Mutating a minibinder against a GatB/YqeY domain-containing protein

The target is a GatB/YqeY domain-containing protein from a Chloroflexota bacterium.

Target sequence: MARKEVKRRQEAIDVYRKAGRDEAARREEAEMQVLRAYLPKAMSEKEIEDEVRAVIAEVKPDGPKGFGAVMKAATTRLAGRADGNQVAAVARRLLGS

Starting binder sequence: SFEEAYAVLEELREEGFDPEMVNNSFATLDFIREFIADEIYVIKAEIDGHELALFVFYDADDDSYNVFYINLDNRNSGYRVITKEEFEALQ

A model of the two together, with the target as the first chain:
């Protein structure tokens, strides 16, 4: 819920600025700052890859079969900052190559 | 079964879920099937007010019970390691 609300408010900010309503845009930005306190910042794919590589260096898996151990450590380390599907995609790529 | 899991992902594609998320989920299931587990269980559950599709499997090499899940409401996904008791409760 909070992540979707932040996106909706960002779109509203853009509409207000295009219409020249700067005071309304500032109010929306302040409310968005309150909502962001409940969301971690999204990580980029590069940042996720760096963290997963660090996890692999610590866990030292024996190839693809170490996927579960890597995911357990990575999801704990990255909890709330990265989508699990993206973490899994990076882990698959690094362990399967 | 993996066939059931694949069918769920295809259903999500047809419902308009983000193609990248669906494709990554297919790839994760294929990886599990190839390297990790012979069986997977597909469970629809409600947790903390959200509907989830759970893909539950046992990793014999790690002796762990694992859940890859998709939140059907907010379309986020995640991964958890669960206890044997929790795994059996999901059966």
């Amino acid at each position: 819920m909070a992540r979707k609300e932040v996106k909706r408010r960002q779109e509203a900010i853009d509409v207000y600025r295009k219409a020249g309503r700067d005071e309304a845009a500032r109010r929306e930005e302040a409310e968005m700052q309150v909502l962001r306190a409940y969301l971690p910042k999204a990580m980029s794919e590069k940042e996720i890859e760096d963290e997963v590589r660090a996890v692999i260096a610590e866990v030292k898996p024996d190839g693809p079969k170490g996927f579960g151990a890597v995911m357990k450590a990575a999801t704990t380390r990255l909890a709330g900052r990265a989508d699990g599907n993206q973490v899994a995609a990076v882990a698959r790529r690094l362990l399967g190559s | 079964s993996f066939e059931e899991a694949y069918a769920v992902l295809e259903e999500l594609r047809e419902e308009g879920f983000d193609p990248e998320m669906v494709n990554n989920s297919f790839a994760t299931l294929d990886f599990i099937r190839e390297f990790i587990a012979d069986e997977i269980y597909v469970i629809k559950a409600e947790i903390d007010g959200h509907e989830l599709a759970l893909f539950v499997f046992y990793d014999a090499d790690d002796d762990s019970y694992n859940v890859f899940y998709i939140n059907l409401d907010n379309r986020n996904s995640g991964y958890r390691v669960i206890t044997k008791e929790e795994f059996e409760a999901l059966q």

Nothing here comes from a binding experiment: every structure and outcome is a computed prediction.

What happens when Y79K is made in strand 4 of the starting binder, the first baseline? The variant is predicted to bind worse and is dropped. Binder Tyr79 rests against target Met71, whereas the lysine variant cannot be placed reliably. A flexible, charged side chain is probably a poor substitute for a ring beside methionine.

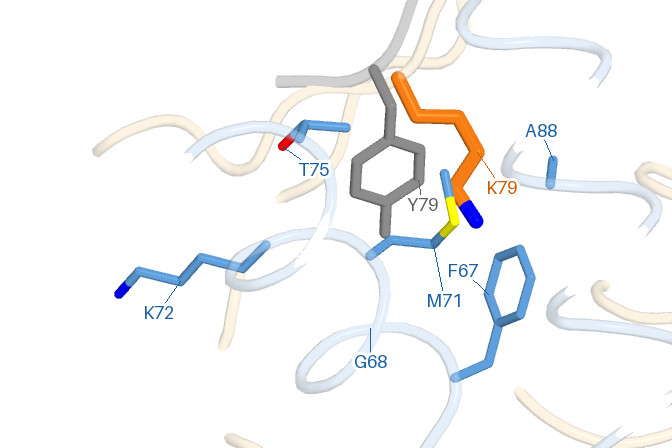
Y79K near target Met71 and Lys72, with the old side chain gray, the new one orange and target residues blue. Only one of the repeated predictions is pictured each time, with dashes for its possible hydrogen bonds; only those that persist from model to model count as bonds in the text.

How do A27W and F31I in helix 2 fare with F68N in strand 3? They are predicted to destabilize the complex, so the baseline stays. Binder Ala27 grazes target Arg92, binder Phe31 lies against target Pro64, Phe67 and Arg92, and binder Phe68 meets target Asn85. The new arrangement is uncertain; losing either phenyl ring or adding tryptophan's bulk could be responsible.

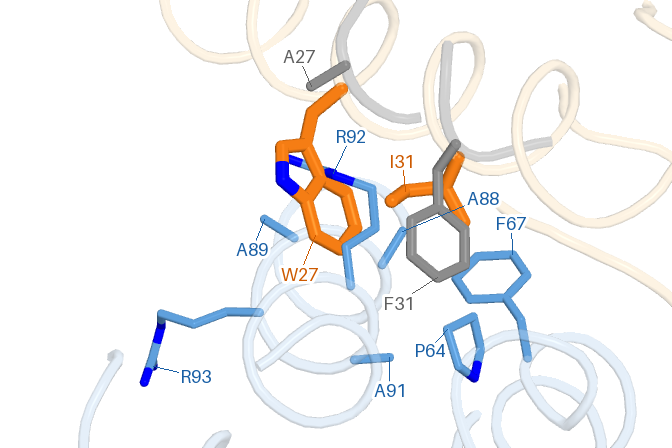
F31I and A27W near target Pro64, Phe67 and Arg92.

What about T28I in helix 2 with Y79F and V81T in strand 4? This variant is predicted to bind worse and is set aside. In the baseline, binder Thr28 hydrogen-bonds to target Arg92, while binder Tyr79 and Val81 touch target Met71 and Lys72, respectively. Isoleucine lacks threonine's hydroxyl, but without a dependable structure or separate trials, no single mutation can be blamed.

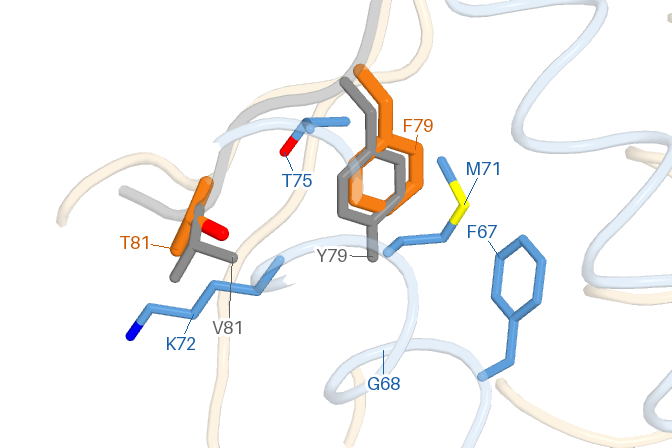
Y79F and V81T near target Met71, Lys72 and Thr75.

What follows from F31Q, F35L and I36S in helix 2, plus D61E in a loop? The set is predicted to destabilize the complex and is discarded. Binder Phe31, Phe35 and Ile36 cover the target around Pro64, Lys65 and Phe67, and binder Asp61 forms a salt bridge with that lysine. The new contacts are unresolved, but smaller or more polar helix residues plausibly cover this patch less well.

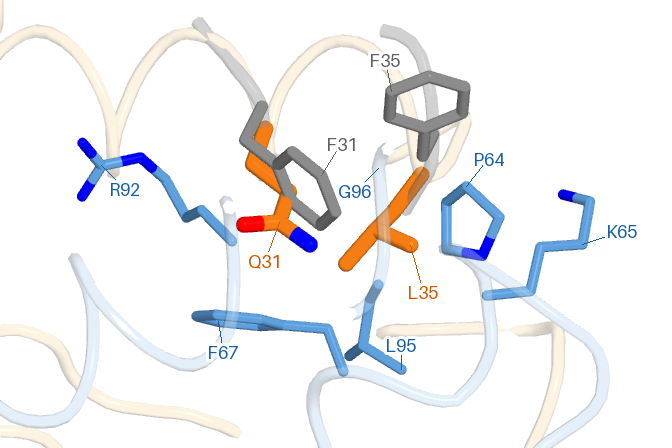
F31Q and F35L near target Pro64, Lys65 and Phe67.

How does the binder respond to P19E, F31Y, F35H and Y79F? It is predicted to bind about as well, and the baseline stands. In a shifted pose, binder Tyr31 keeps the phenylalanine's partners and adds a hydrogen bond to the backbone of target Gly96. Binder His35 retains target Pro64 and reaches Ser97, but the backbone hydrogen bond to target Lys65 is lost. Binder Phe79 still meets target Met71, suggesting that the ring suffices for that contact. Position 19 has no lasting partner either way.

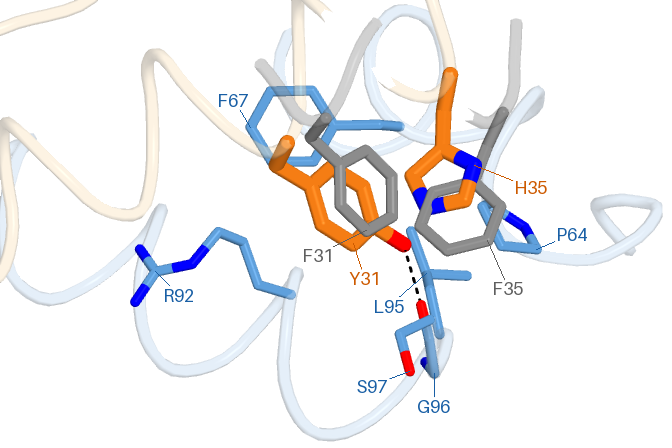
F31Y and F35H near target Pro64, Gly96 and Ser97.

What does R80Q in strand 4 do alone? It is predicted to stabilize the complex and enters the baseline. Neither arginine nor glutamine contacts the target steadily here. The binder loses a positive charge and shifts its position, but direct contacts do not explain the gain.

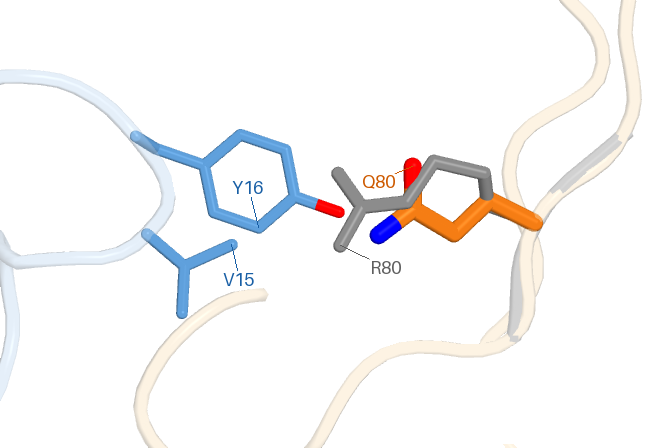
R80Q shown with target Val15 and Tyr16.

What is the effect of M21W in helix 2? Predicted binding is essentially unchanged, so the mutation is not kept. Like methionine, binder Trp21 touches target Asn85 and makes a backbone hydrogen bond to it, and it adds a hydrogen bond to target Asp83. As the pose adjusts, binder Ser77 trades its packing against Asn85 for hydrogen bonds to those two target residues. Extra hydrogen bonds need not improve a prediction.

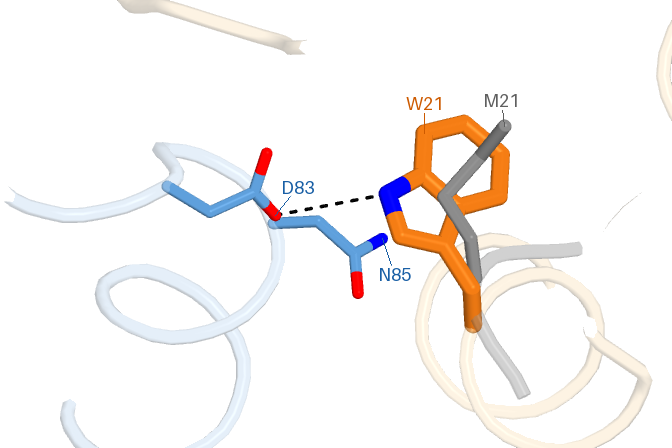
M21W near target Asp83 and Asn85.

How do A27Y, I47L and F68N fare together? The variant is predicted to bind far worse and is dropped, its placement uncertain. In the baseline, binder Ala27 sits against target Arg92 and binder Phe68 against target Asn85, while Ile47 in binder strand 1 has no steady partner. The earlier pairing of a large ring at 27 with F68N also lost ground, which casts suspicion on both changes without separating them.

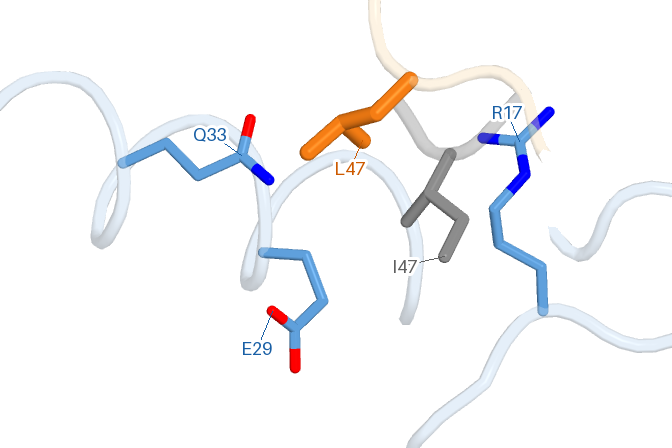
I47L shown with target Arg17, Glu29 and Gln33.

What if the only mutation is T28N? It is predicted to destabilize the complex, and threonine stays. Binder Thr28 lightly brushes target Phe67, Ala88 and Arg92; the asparagine variant yields no trustworthy arrangement. Threonine's compact mix of methyl and hydroxyl may suit this partly nonpolar, partly polar spot.

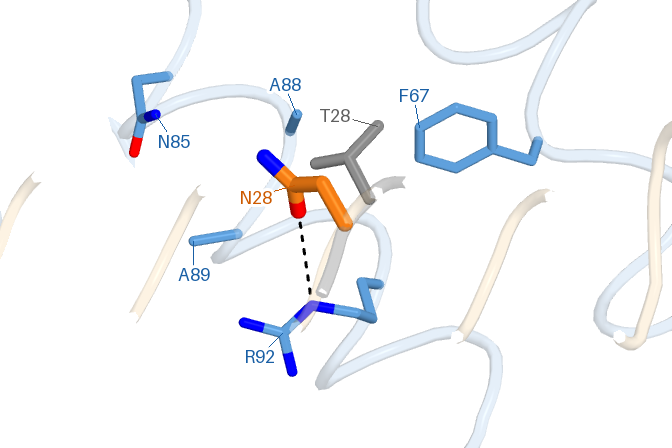
T28N near target Phe67, Ala88 and Arg92.

How does F35Y compare? The variant is predicted to bind much like the baseline, which is retained. The binder moves, but its Tyr35 leans on target Pro64 as phenylalanine does. Aromatic rings commonly stack against proline, and the added hydroxyl seems to contribute little.

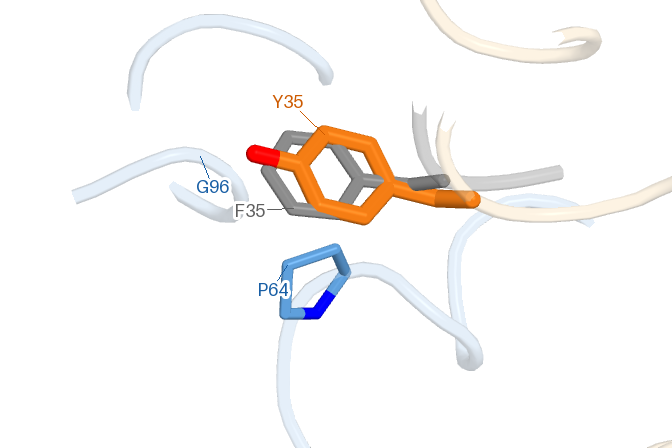
F35Y near target Pro64 and Gly96.

What comes of combining M21L, F31Y, F35H and Q80R? Together they are predicted to destabilize the complex, and none is kept. Binder Met21 engages target Asn85, and binder Phe31 and Phe35 share target Pro64, but their replacements cannot be located with confidence. Undoing the favorable R80Q may contribute, although the other mutations cannot be cleared.

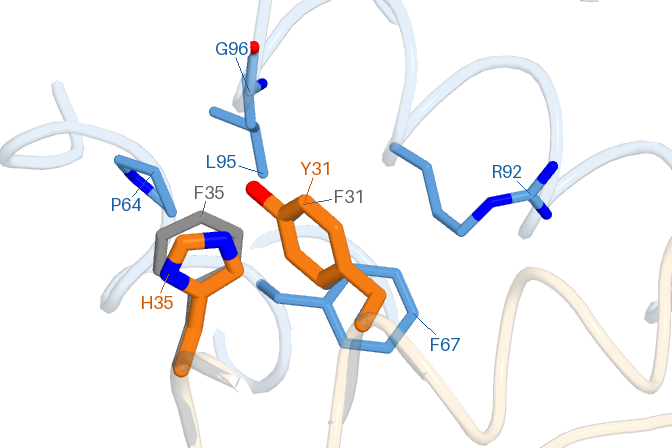
F31Y and F35H near target Pro64, Phe67 and Arg92.

What about N66A in strand 3, N74D in a loop and E86K in helix 3? This variant is predicted to bind better and becomes the baseline. Binder Asn66 had skimmed target Gly68, and binder Glu86 had touched target Tyr16; none of the new residues holds a steady contact. The binder resettles, gaining a salt bridge from its Asp62 to target Lys72. It loses the bridge from its Asp61 to target Lys65 and the contact of its Phe68 with target Asn85. The benefit may therefore be indirect.

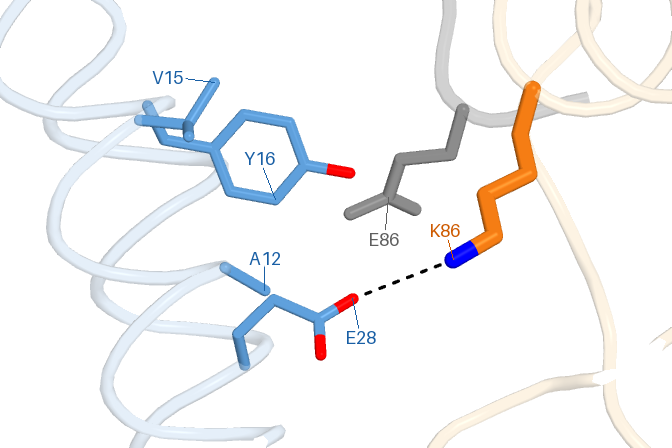
E86K shown with target Val15, Tyr16 and Glu28.

What happens with N24G, D48S, S77D and Y79R? They are predicted to destabilize the complex greatly and are discarded, with no reliable structure to inspect. In the baseline, binder Asn24 hydrogen-bonds to target Asn85 and Arg92, binder Ser77 pairs backbone to backbone with target Gly84, and binder Tyr79 meets target Met71. Binder Asp48 has no stable partner. Glycine may loosen helix 2, aspartate may repel target Asp83, and arginine at 79 may suit methionine as poorly as lysine appears to.

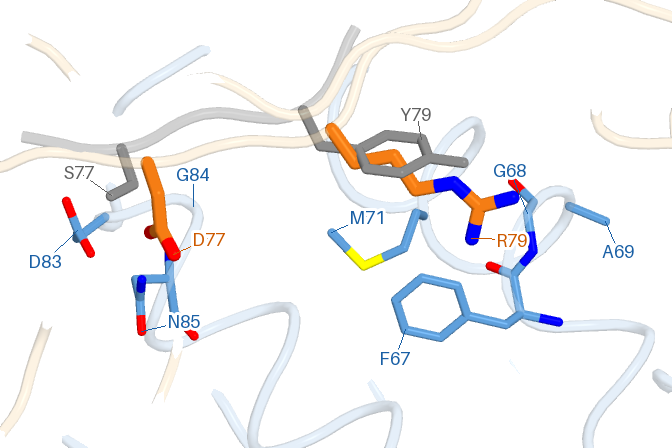
Y79R and S77D near target Met71, Asp83, Gly84 and Asn85.

How does the binder fare with M21W, S25E, F35H and D61N? It is predicted to bind far better, and all four mutations join the baseline. Binder Trp21 adds a hydrogen bond to target Asp83, and both it and binder Glu25 press against target Asn85 while preserving their predecessors' hydrogen bonds to it. Binder His35 stays on target Pro64. Binder Asn61 keeps touching target Lys65 and gains a hydrogen bond to its backbone.

The accompanying shift brings binder Thr28 against target Phe67 and Ala88, and binder Asn76 against target Asp83. Since M21W alone made little difference in an earlier baseline, the gain may reflect a closer overall fit, and no one mutation can take the credit.

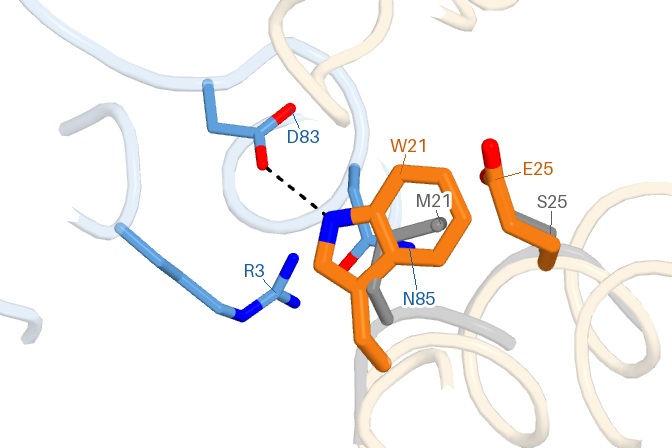
M21W and S25E near target Asp83 and Asn85.

What does F31Y do by itself? The variant is predicted to bind far worse, so phenylalanine stays. Binder Phe31 nestles among target Pro64, Phe67 and Arg92, while the tyrosine variant has no clear binding position. Tyrosine was tolerated in one earlier combination, so room for its hydroxyl probably depends on the pose and neighboring residues.

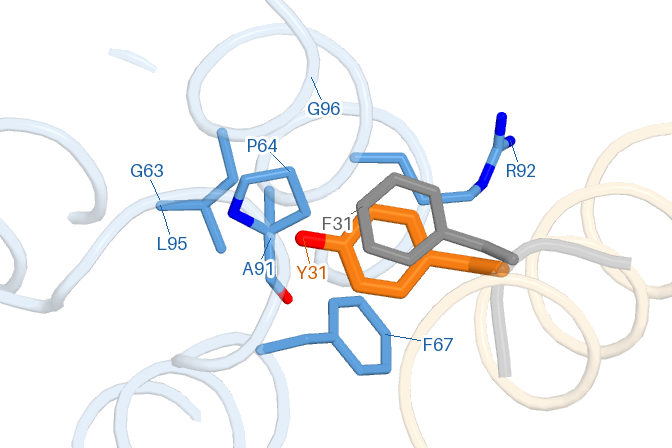
F31Y near target Pro64, Phe67, Arg92 and Leu95.

What results from N24E in helix 2? It is predicted to destabilize the complex and is not adopted. Binder Asn24 hydrogen-bonds to target Asn85, whereas glutamate forms a salt bridge with target Arg92. Binder Ser77 gains hydrogen bonds in the altered pose, but binder Thr28, Asn76 and Ser77 lose their packing against target Phe67, Asp83 and Gly84, respectively. The salt bridge apparently fails to repay those losses.

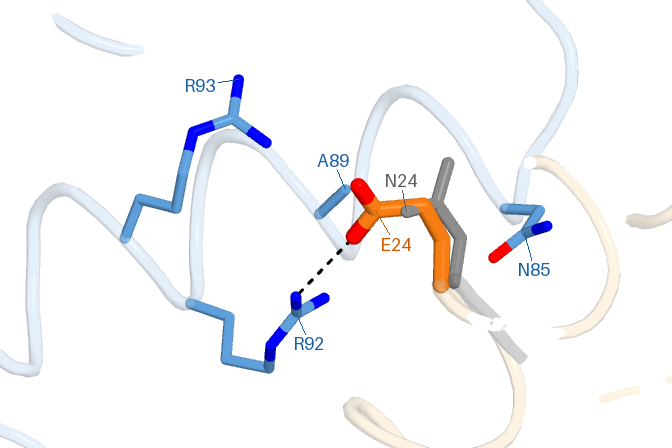
N24E near target Asn85 and Arg92.

The best design overall carries M21W, S25E, F35H, D61N, N66A, N74D, R80Q and E86K. It is predicted to bind far better than the start, with a confidently modelled interface.

Final binder sequence: SFEEAYAVLEELREEGFDPEWVNNEFATLDFIREHIADEIYVIKAEIDGHELALFVFYDANDDSYAVFYINLDDRNSGYQVITKEKFEALQ

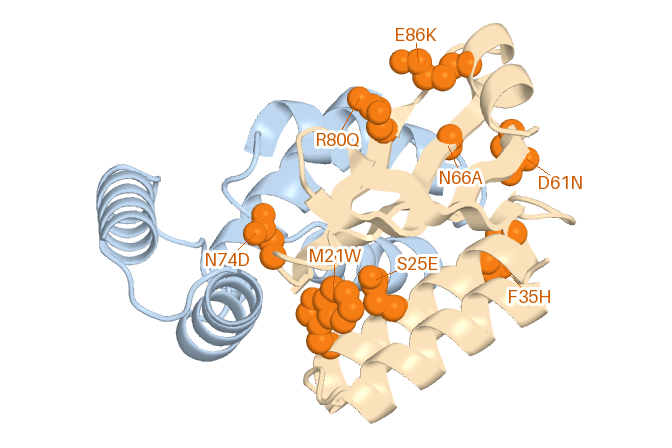
The whole final complex, with the target pale blue, the binder pale orange and side chains that differ from the start as orange spheres.

The predictions favor a binder that covers the target's nonpolar patches and supplies polar partners around them. Near target Pro64 and Phe67, that means binder Phe31, a compact Thr28, nonpolar Ile32 and Ile36, and a ring at 35, where phenylalanine, tyrosine and histidine all appear acceptable. Target Met71 and Lys72 are covered by an aromatic residue at binder position 79 and by binder Val81.

Along target Asp83, Gly84 and Asn85, the favored design combines hydrogen bonds and close packing through binder Trp21, Asn24, Glu25, Asn76 and Ser77. Binder Asn61 bonds to the backbone of target Lys65, and acidic binder Asp62 pairs with target Lys72. Glutamine is preferred to arginine at binder position 80, despite having no steady contact.

The predictions argue against a positive charge at binder position 79, asparagine at 28 and, in the final setting, tyrosine at 31 or glutamate at 24. Large rings at 27, asparagine at 68, glycine at 24 and aspartate at 77 also look risky, though that evidence comes only from combined mutations.